# Fitting a nanobody to a bacterial toxin, side chain by side chain

This site on a bacterial toxin poses a mixed chemical problem: aromatic and aliphatic side chains that need covering lie near acidic and basic ones that are costly to pull out of water. The binder facing it was a nanobody of 117 residues. All structures and outcomes here are computer predictions, not laboratory results.

Target sequence: MKVHKSALKHGIPEEDSIYAATWALWIEDLDEDSPARQLRLGFDQSGRLLEIVLLVFDSGNELIIHSMKARPHMKNLLP

Starting nanobody: EVQLVESGGGLVQTGGSLRLSCTASGSFSFDGVVGWYRQVPGTQYELVAGITSSGSIDYEDSVKGRFTISRDNAKNTLYLQMNSLKPEDTGMYYCAGRGPYRRKVSWGQGTQVTVSS

This is the structural model for those sequences.
Amino acid sequence: MKVHKSALKHGIPEEDSIYAATWALWIEDLDEDSPARQLRLGFDQSGRLLEIVLLVFDSGNELIIHSMKARPHMKNLLP
Amino acid sequence: EVQLVESGGGLVQTGGSLRLSCTASGSFSFDGVVGWYRQVPGTQYELVAGITSSGSIDYEDSVKGRFTISRDNAKNTLYLQMNSLKPEDTGMYYCAGRGPYRRKVSWGQGTQVTVSS
């Protein structure tokens, strides 16, 4: 799992984005194309909920392209 | 239909031990990304311990050396051995996971752990 430069624009460190995406509590496919786009919601190590978009390639490789502090209403997607 | 069921919670004194179990039914298997989460009242969910599809294990810093996550794929069961329990470990413990090719995260209903002083 790698982080694209575009995912740094909201000041989320790469390691926090990888952690939240790896242990995500919510995963939703945004489209059915290739590479697939996924929305993930997960907590970073400091307890912030992150809203993450990543690409899943046919090889199984994953690239995070967006990472930010999740909007408040996104908490409603969690169990 | 996937169903995860936690068990093994309860009331225990400081310094005690508990072993949590999570059994899956249906087509779910614990060979993906799986873990134990907890929620202490007034806080966010936190990962206590997790296993990735590659078998890498991660622990929350405050539980390292005290808790051990394991899985038994033959019994389709995920375990959390909790030793040297502290009042700070009190909370609702949830089993959660997804298969390596499954995108939906499955959660259990939780099991209460209460550690008295």

Residues are numbered sequentially along each chain, not by an antibody scheme. At the start, the binder's V33, L47 and T52 lay against the target's helical W23, whose backbone formed a hydrogen bond with binder Y37. The binder's V105 and W107 covered the target's strand residue L25, and its Q44 and Y45 met target F43.

Every change below was made in the binder, on the best design so far, called the parent.

## 1. G50M and I51V

Together, G50M and I51V in CDR2 weakened predicted binding. Both original residues only grazed the target's W23, and the variant could not be placed reliably. Methionine may need room that glycine does not, but the two changes cannot be separated here.

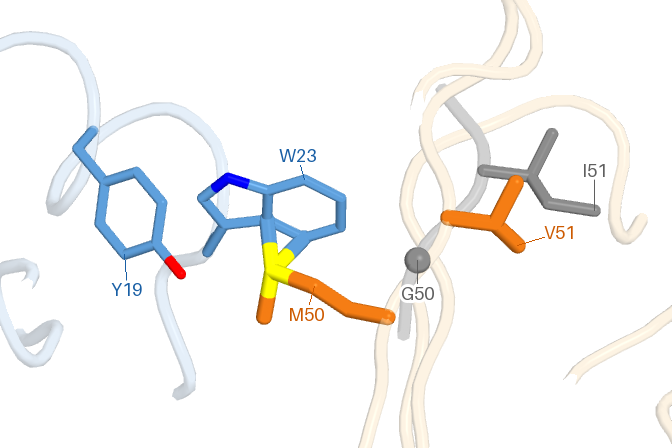
G50M and I51V beside target Y19 and W23, with old side chains in gray, new ones in orange and target residues in blue. Only one of the repeated predictions is pictured each time, with dashes for its possible hydrogen bonds; a bond that most other predictions lack is treated as absent in the text.

## 2. T52W

With T52W in CDR2, the modelled interface deteriorated. Threonine had rested against the target's W23, whereas tryptophan left the binding pose uncertain. Its broad double ring may be hard to accommodate there.

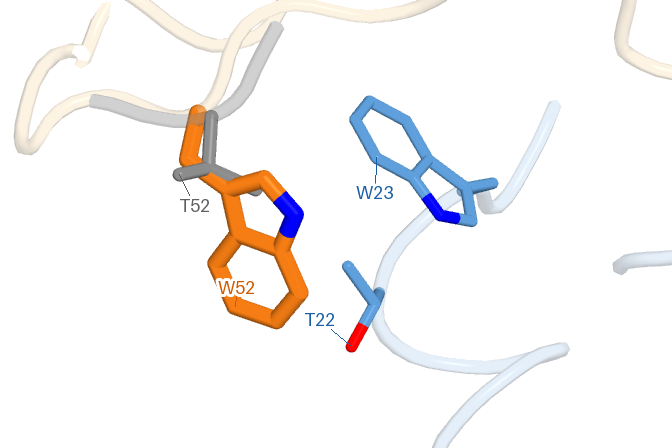
T52W with target T22 and W23.

## 3. D58S

D58S, also in CDR2, left predicted binding about the same. Aspartate had brushed the target's Y19 and W23, and serine sat against W23. The negative charge seemed dispensable, but the parent stayed.

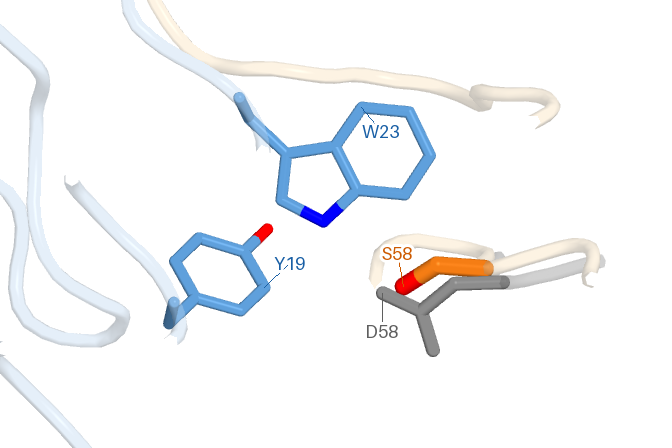
D58S with target Y19 and W23.

## 4. T52I

T52I was expected neither to help nor to hurt. Isoleucine, branched like threonine, kept the contact with target W23, and binder Y45 picked up target L78. The hydroxyl apparently mattered little, and the change was not kept.

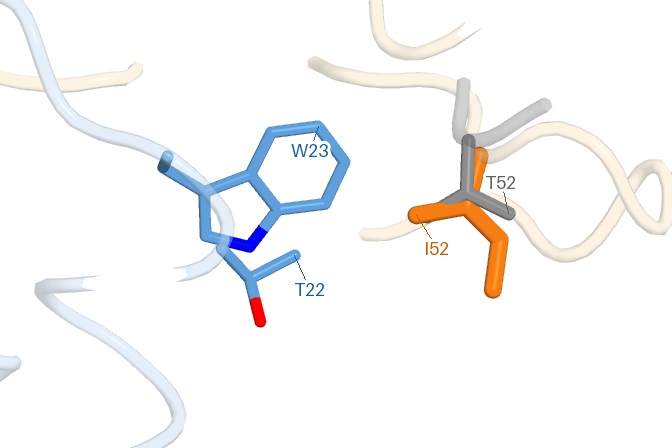
T52I with target T22 and W23.

## 5. R98I

R98I in CDR3 made predicted binding much stronger. Arginine had lain against the target's I27, with its positive charge close to the target's R40. Isoleucine kept the I27 contact without that charge.

Further along the loop, binder R102 now packed against target E62 and formed hydrogen bonds, from its own backbone to target Q38 and from its side chain to the backbone of target G60. Relieving the repulsion plausibly let CDR3 settle onto the strands. This variant became the parent.

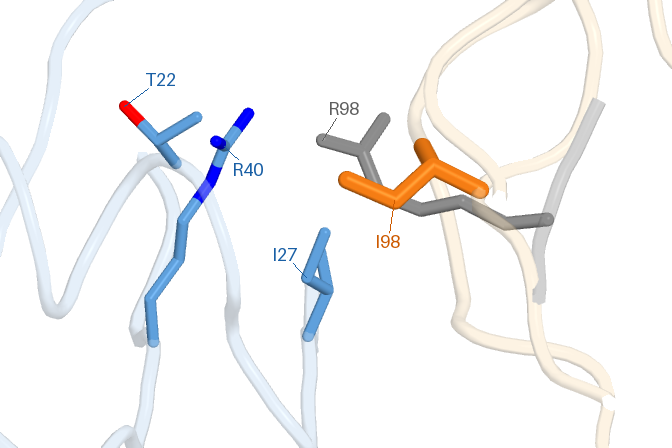
R98I with target T22, I27 and R40.

## 6. R103V

Predicted binding was weaker with R103V in CDR3. Arginine had formed a salt bridge with the target's D29, while valine, short and uncharged, hardly reached D29 or I27. Binder R102 also lost its packing against target E62. Unlike R98, this arginine had an acidic partner, which probably explains the cost of removing it.

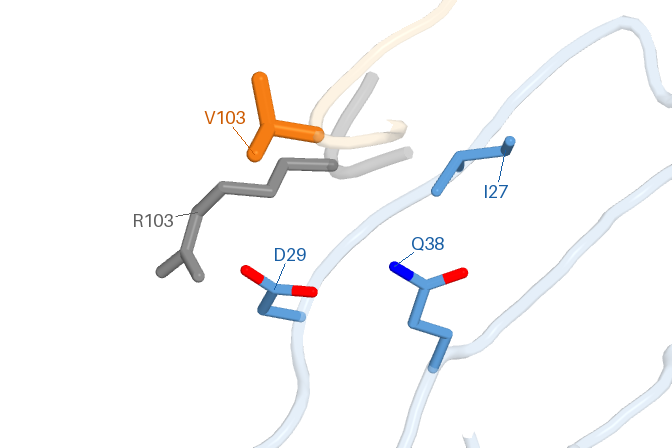
R103V with target I27, D29 and Q38.

## 7. I51Y, T52Y and D58N

The CDR2 combination I51Y, T52Y and D58N made little difference to predicted binding. Y51 still only grazed the target's W23, N58 lay against it as aspartate now did in the parent, and Y52 covered both W23 and T22. Binder R102 lost its packing on target E62. An aromatic ring could thus fit at 52, at least in this company, but the parent was retained.

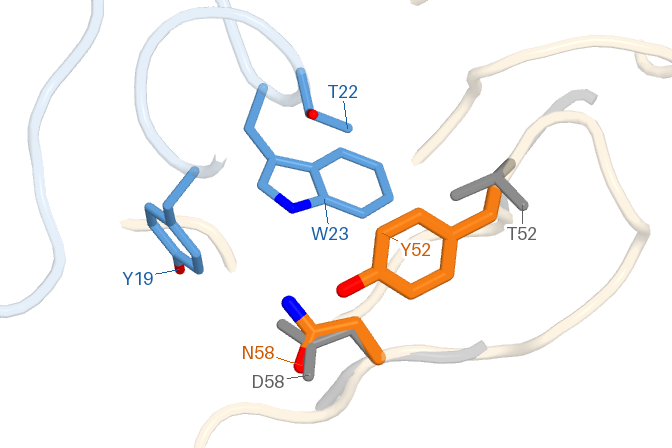
T52Y and D58N with target Y19, T22 and W23.

## 8. G50R and R102Y

Pairing G50R in CDR2 with R102Y in CDR3 was expected to hurt badly. No reliable pose emerged. One change put a long, charged side chain near the target's W23, and the other removed the arginine that bonded to target G60 and formed a salt bridge with E62. Either could have contributed.

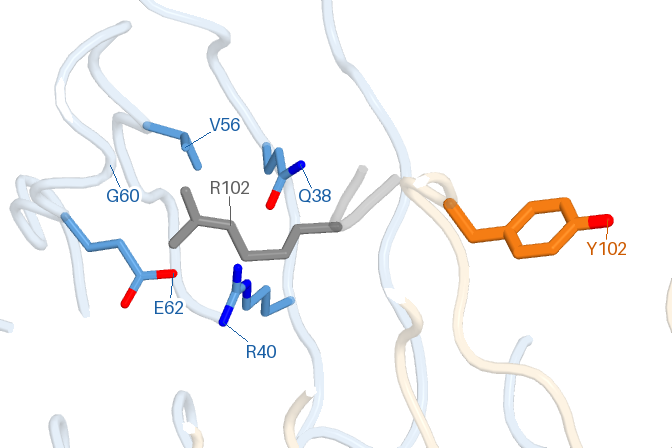
R102Y, with the variant laid onto the parent's pose, beside target Q38, R40, G60 and E62.

## 9. R102Y

R102Y alone weakened predicted binding. Tyrosine kept the backbone hydrogen bond to target Q38, which needs no particular side chain, but lost the links to G60 and E62. A neutral ring seems a poor substitute for arginine's charged tip. Since the loss was smaller than in the previous variant, G50R appears to have added harm of its own.

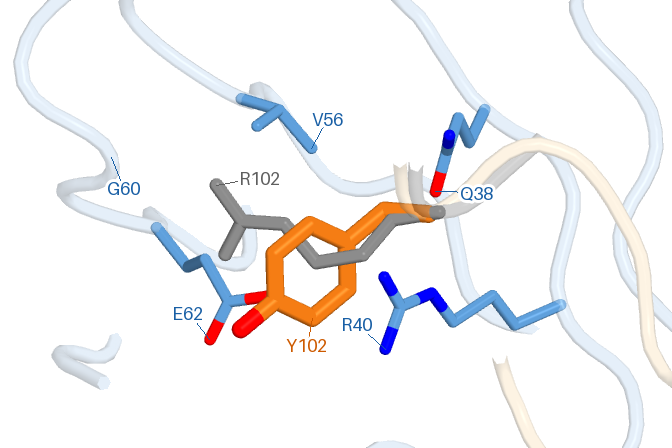
R102Y with target Q38, R40, G60 and E62.

## 10. G50N and V105L

The modelled interface deteriorated sharply with G50N in CDR2 and V105L in CDR3. Valine had fitted against the target's L25, W26 and I27, but the variant had no dependable pose. Leucine might crowd that strand, or asparagine might crowd the space near target W23.

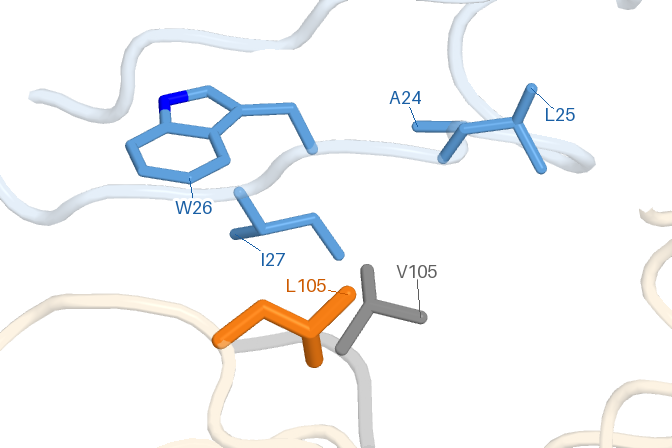
V105L with target A24, L25, W26 and I27.

## 11. R102K and R103W

R102K with R103W gave weaker predicted binding. Lysine preserved the hydrogen bonds to target Q38 and G60 and the salt bridge with E62, though not the packing on E62. Tryptophan gave up the salt bridge with target D29 and merely skimmed the nearby surface. That lost charge pair is the likelier cause, although lysine was not tested alone.

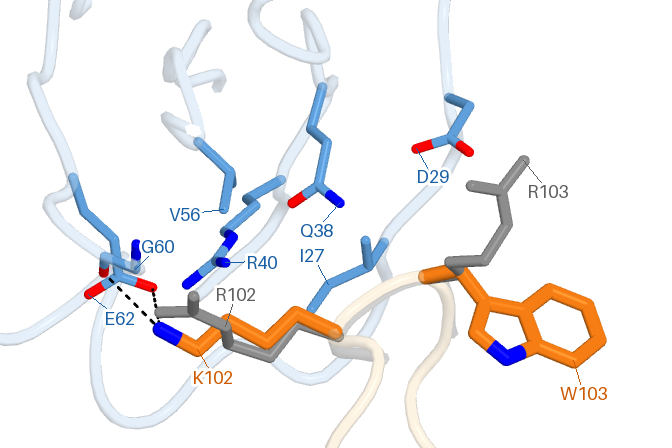
R102K and R103W with target D29, Q38, G60 and E62.

## 12. G50A, T52R and D58E

Predicted binding fell steeply with G50A, T52R and D58E in CDR2. All three positions had bordered the target's W23, and the variant could not be positioned with confidence. Even alanine may be too large at 50, but the other changes could also be responsible.

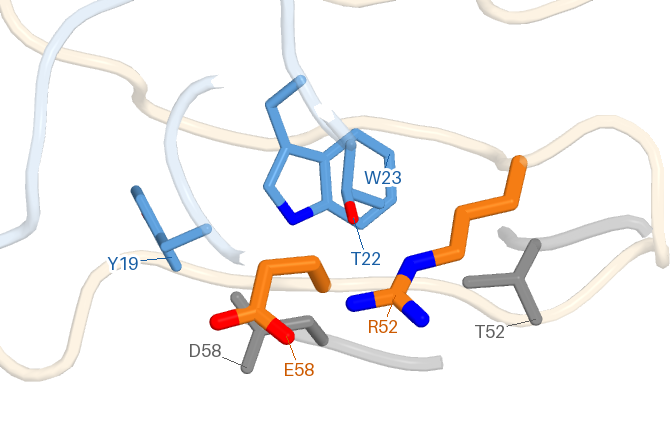
T52R and D58E with target Y19, T22 and W23.

## 13. G50M and R102E

G50M combined with R102E was expected to hurt greatly. The pose was again unresolved. Glutamate at 102 would face the target's E62, turning attraction into repulsion, while methionine would add bulk near target W23. Their shares of the loss are unknown.

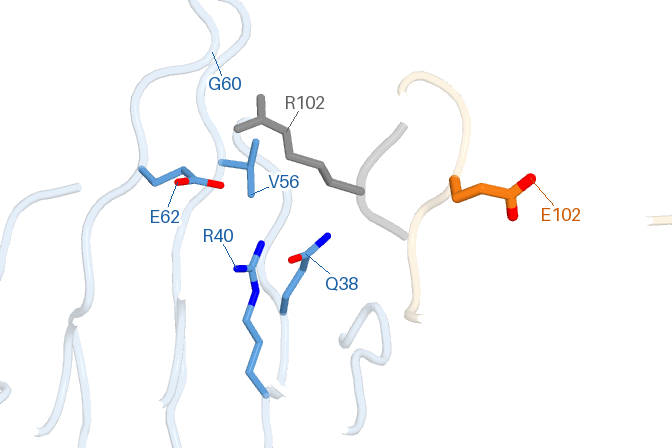
R102E, with the variant laid onto the parent's pose, beside target Q38, R40, G60 and E62.

## 14. V34L, G50A and R103N

With V34L in CDR1, G50A in CDR2 and R103N in CDR3, predicted binding was far weaker. No trustworthy pose was found. The first two changes enlarged residues at the edge of target W23, and the third removed the charge that paired with target D29. As before, a variant lacking G50 lost its pose, though never with that change alone.

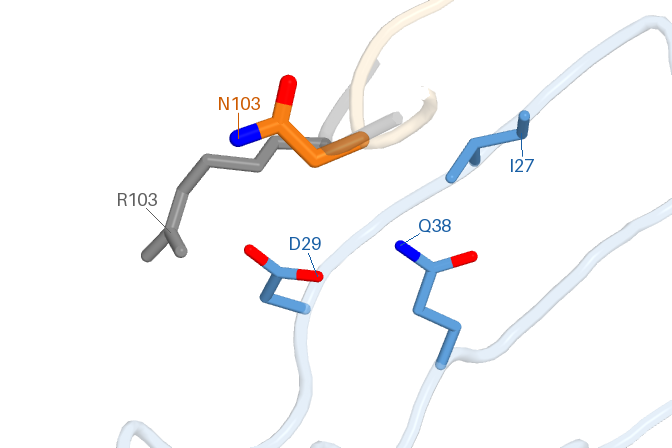
R103N with target I27, D29 and Q38.

## 15. S29T, V34S and D58E

The modelled interface improved with S29T and V34S in CDR1 and D58E in CDR2. Binder position 29 had no lasting target contact before or after, and position 34 still only brushed target W23. Glutamate at 58, longer than aspartate, lay against target Y19 as well as W23. That reach is a plausible source of the gain, but no variant isolated it. All three changes passed into the new parent.

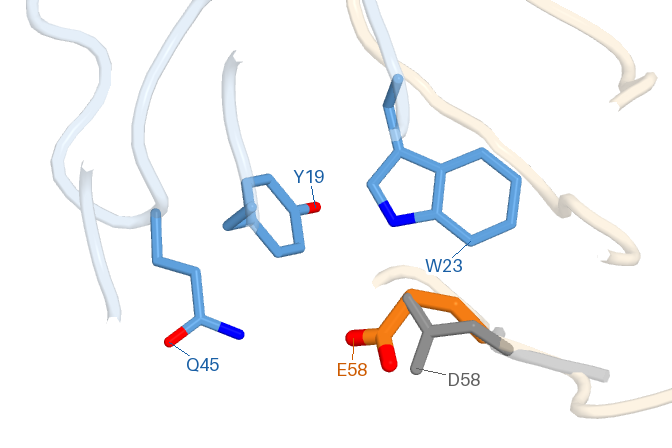
D58E with target Y19, W23 and Q45.

## 16. T52I, R102V and R103K

T52I, R102V and R103K together made predicted binding much weaker. I52 still met target W23, and K103 kept the salt bridge with target D29. Valine at 102, however, scarcely touched target Q38 and lost the bonds to Q38, G60 and E62. Since T52I had been neutral earlier, the contacts point mainly to R102V.

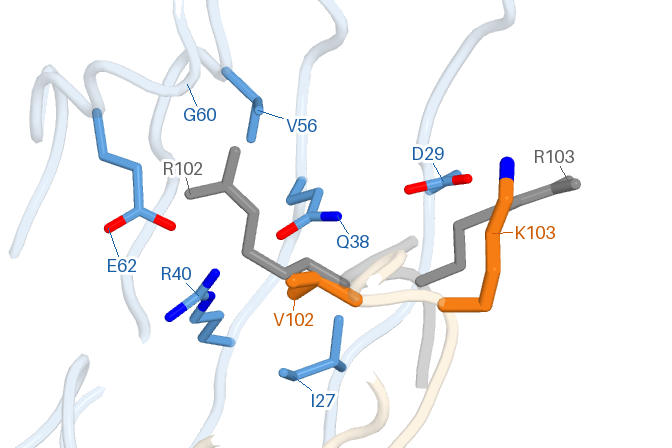
R102V and R103K with target D29, Q38, G60 and E62.

## 17. I98N and Y101D

I98N and Y101D in CDR3 strengthened predicted binding. Asparagine only grazed the target's I27, where isoleucine had packed, and position 101 made no stable target contact in either form. These contacts do not explain the gain. They do suggest that the earlier benefit at 98 came more from removing arginine than from adding a hydrophobic group. Both changes were carried forward.

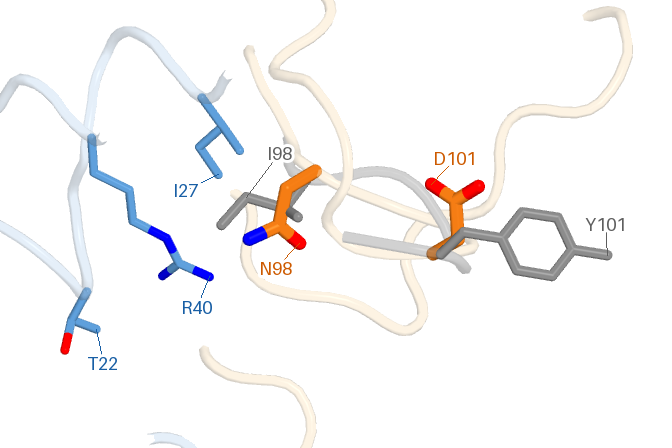
I98N and Y101D with target T22, I27 and R40.

## 18. V33P

V33P in CDR1 caused a large deterioration of the modelled interface. Proline still lay against the target's W23, as valine had, but binder R102 lost its hydrogen bond to the backbone of target G60. Proline restricts the backbone and lacks an amide hydrogen, so it may have disturbed the neighbouring loops. The parent stayed.

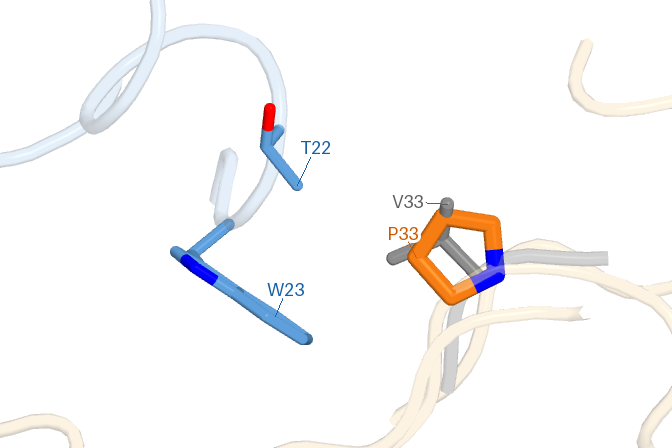
V33P with target T22 and W23.

## The resulting design

The best design was variant 17, carrying S29T, V34S, D58E, R98N and Y101D relative to the start. Its predicted binding was far stronger than the starting nanobody's, and its interface was modelled with confidence.

Final nanobody: EVQLVESGGGLVQTGGSLRLSCTASGSFTFDGVSGWYRQVPGTQYELVAGITSSGSIEYEDSVKGRFTISRDNAKNTLYLQMNSLKPEDTGMYYCAGNGPDRRKVSWGQGTQVTVSS

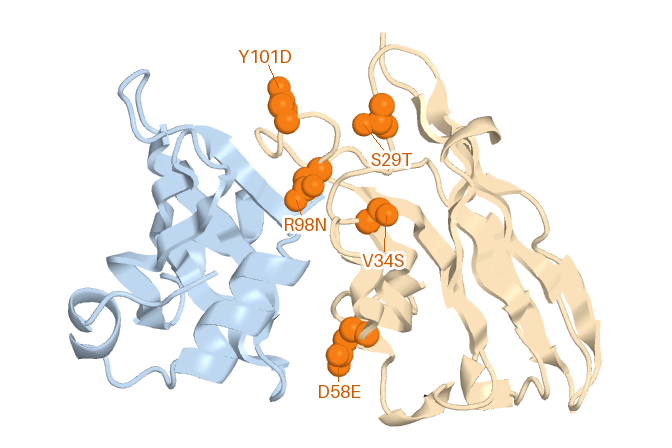
The final complex, with the target in pale blue, the binder in pale orange and side chains that differ from the start as orange spheres.

## What this target wants from a binder

The predictions favor close cover of the target's W23 by binder V33, L47, T52 and E58, with E58 also reaching target Y19. Position 52 accepted threonine or isoleucine, and tyrosine in combination. On the strands, binder V105 covered target L25, W26 and I27. The framework residues Y37, Q44, Y45 and W107, never varied, added hydrogen bonds to the target's backbone and packing on its L25, F43 and P79.

In CDR3, the predictions favor positive charge where it has a partner: binder R102 with target E62 and the G60 backbone, and binder R103 with target D29. Lysine kept either salt bridge, but only in variants with weaker predicted binding. Binder position 98, near target R40, did better uncharged.

The predictions argue against arginine at 98, loss of positive charge at 102 or 103, tryptophan at 52 and proline at 33. They also favor keeping G50, since every replacement, always made alongside other changes, left the pose uncertain.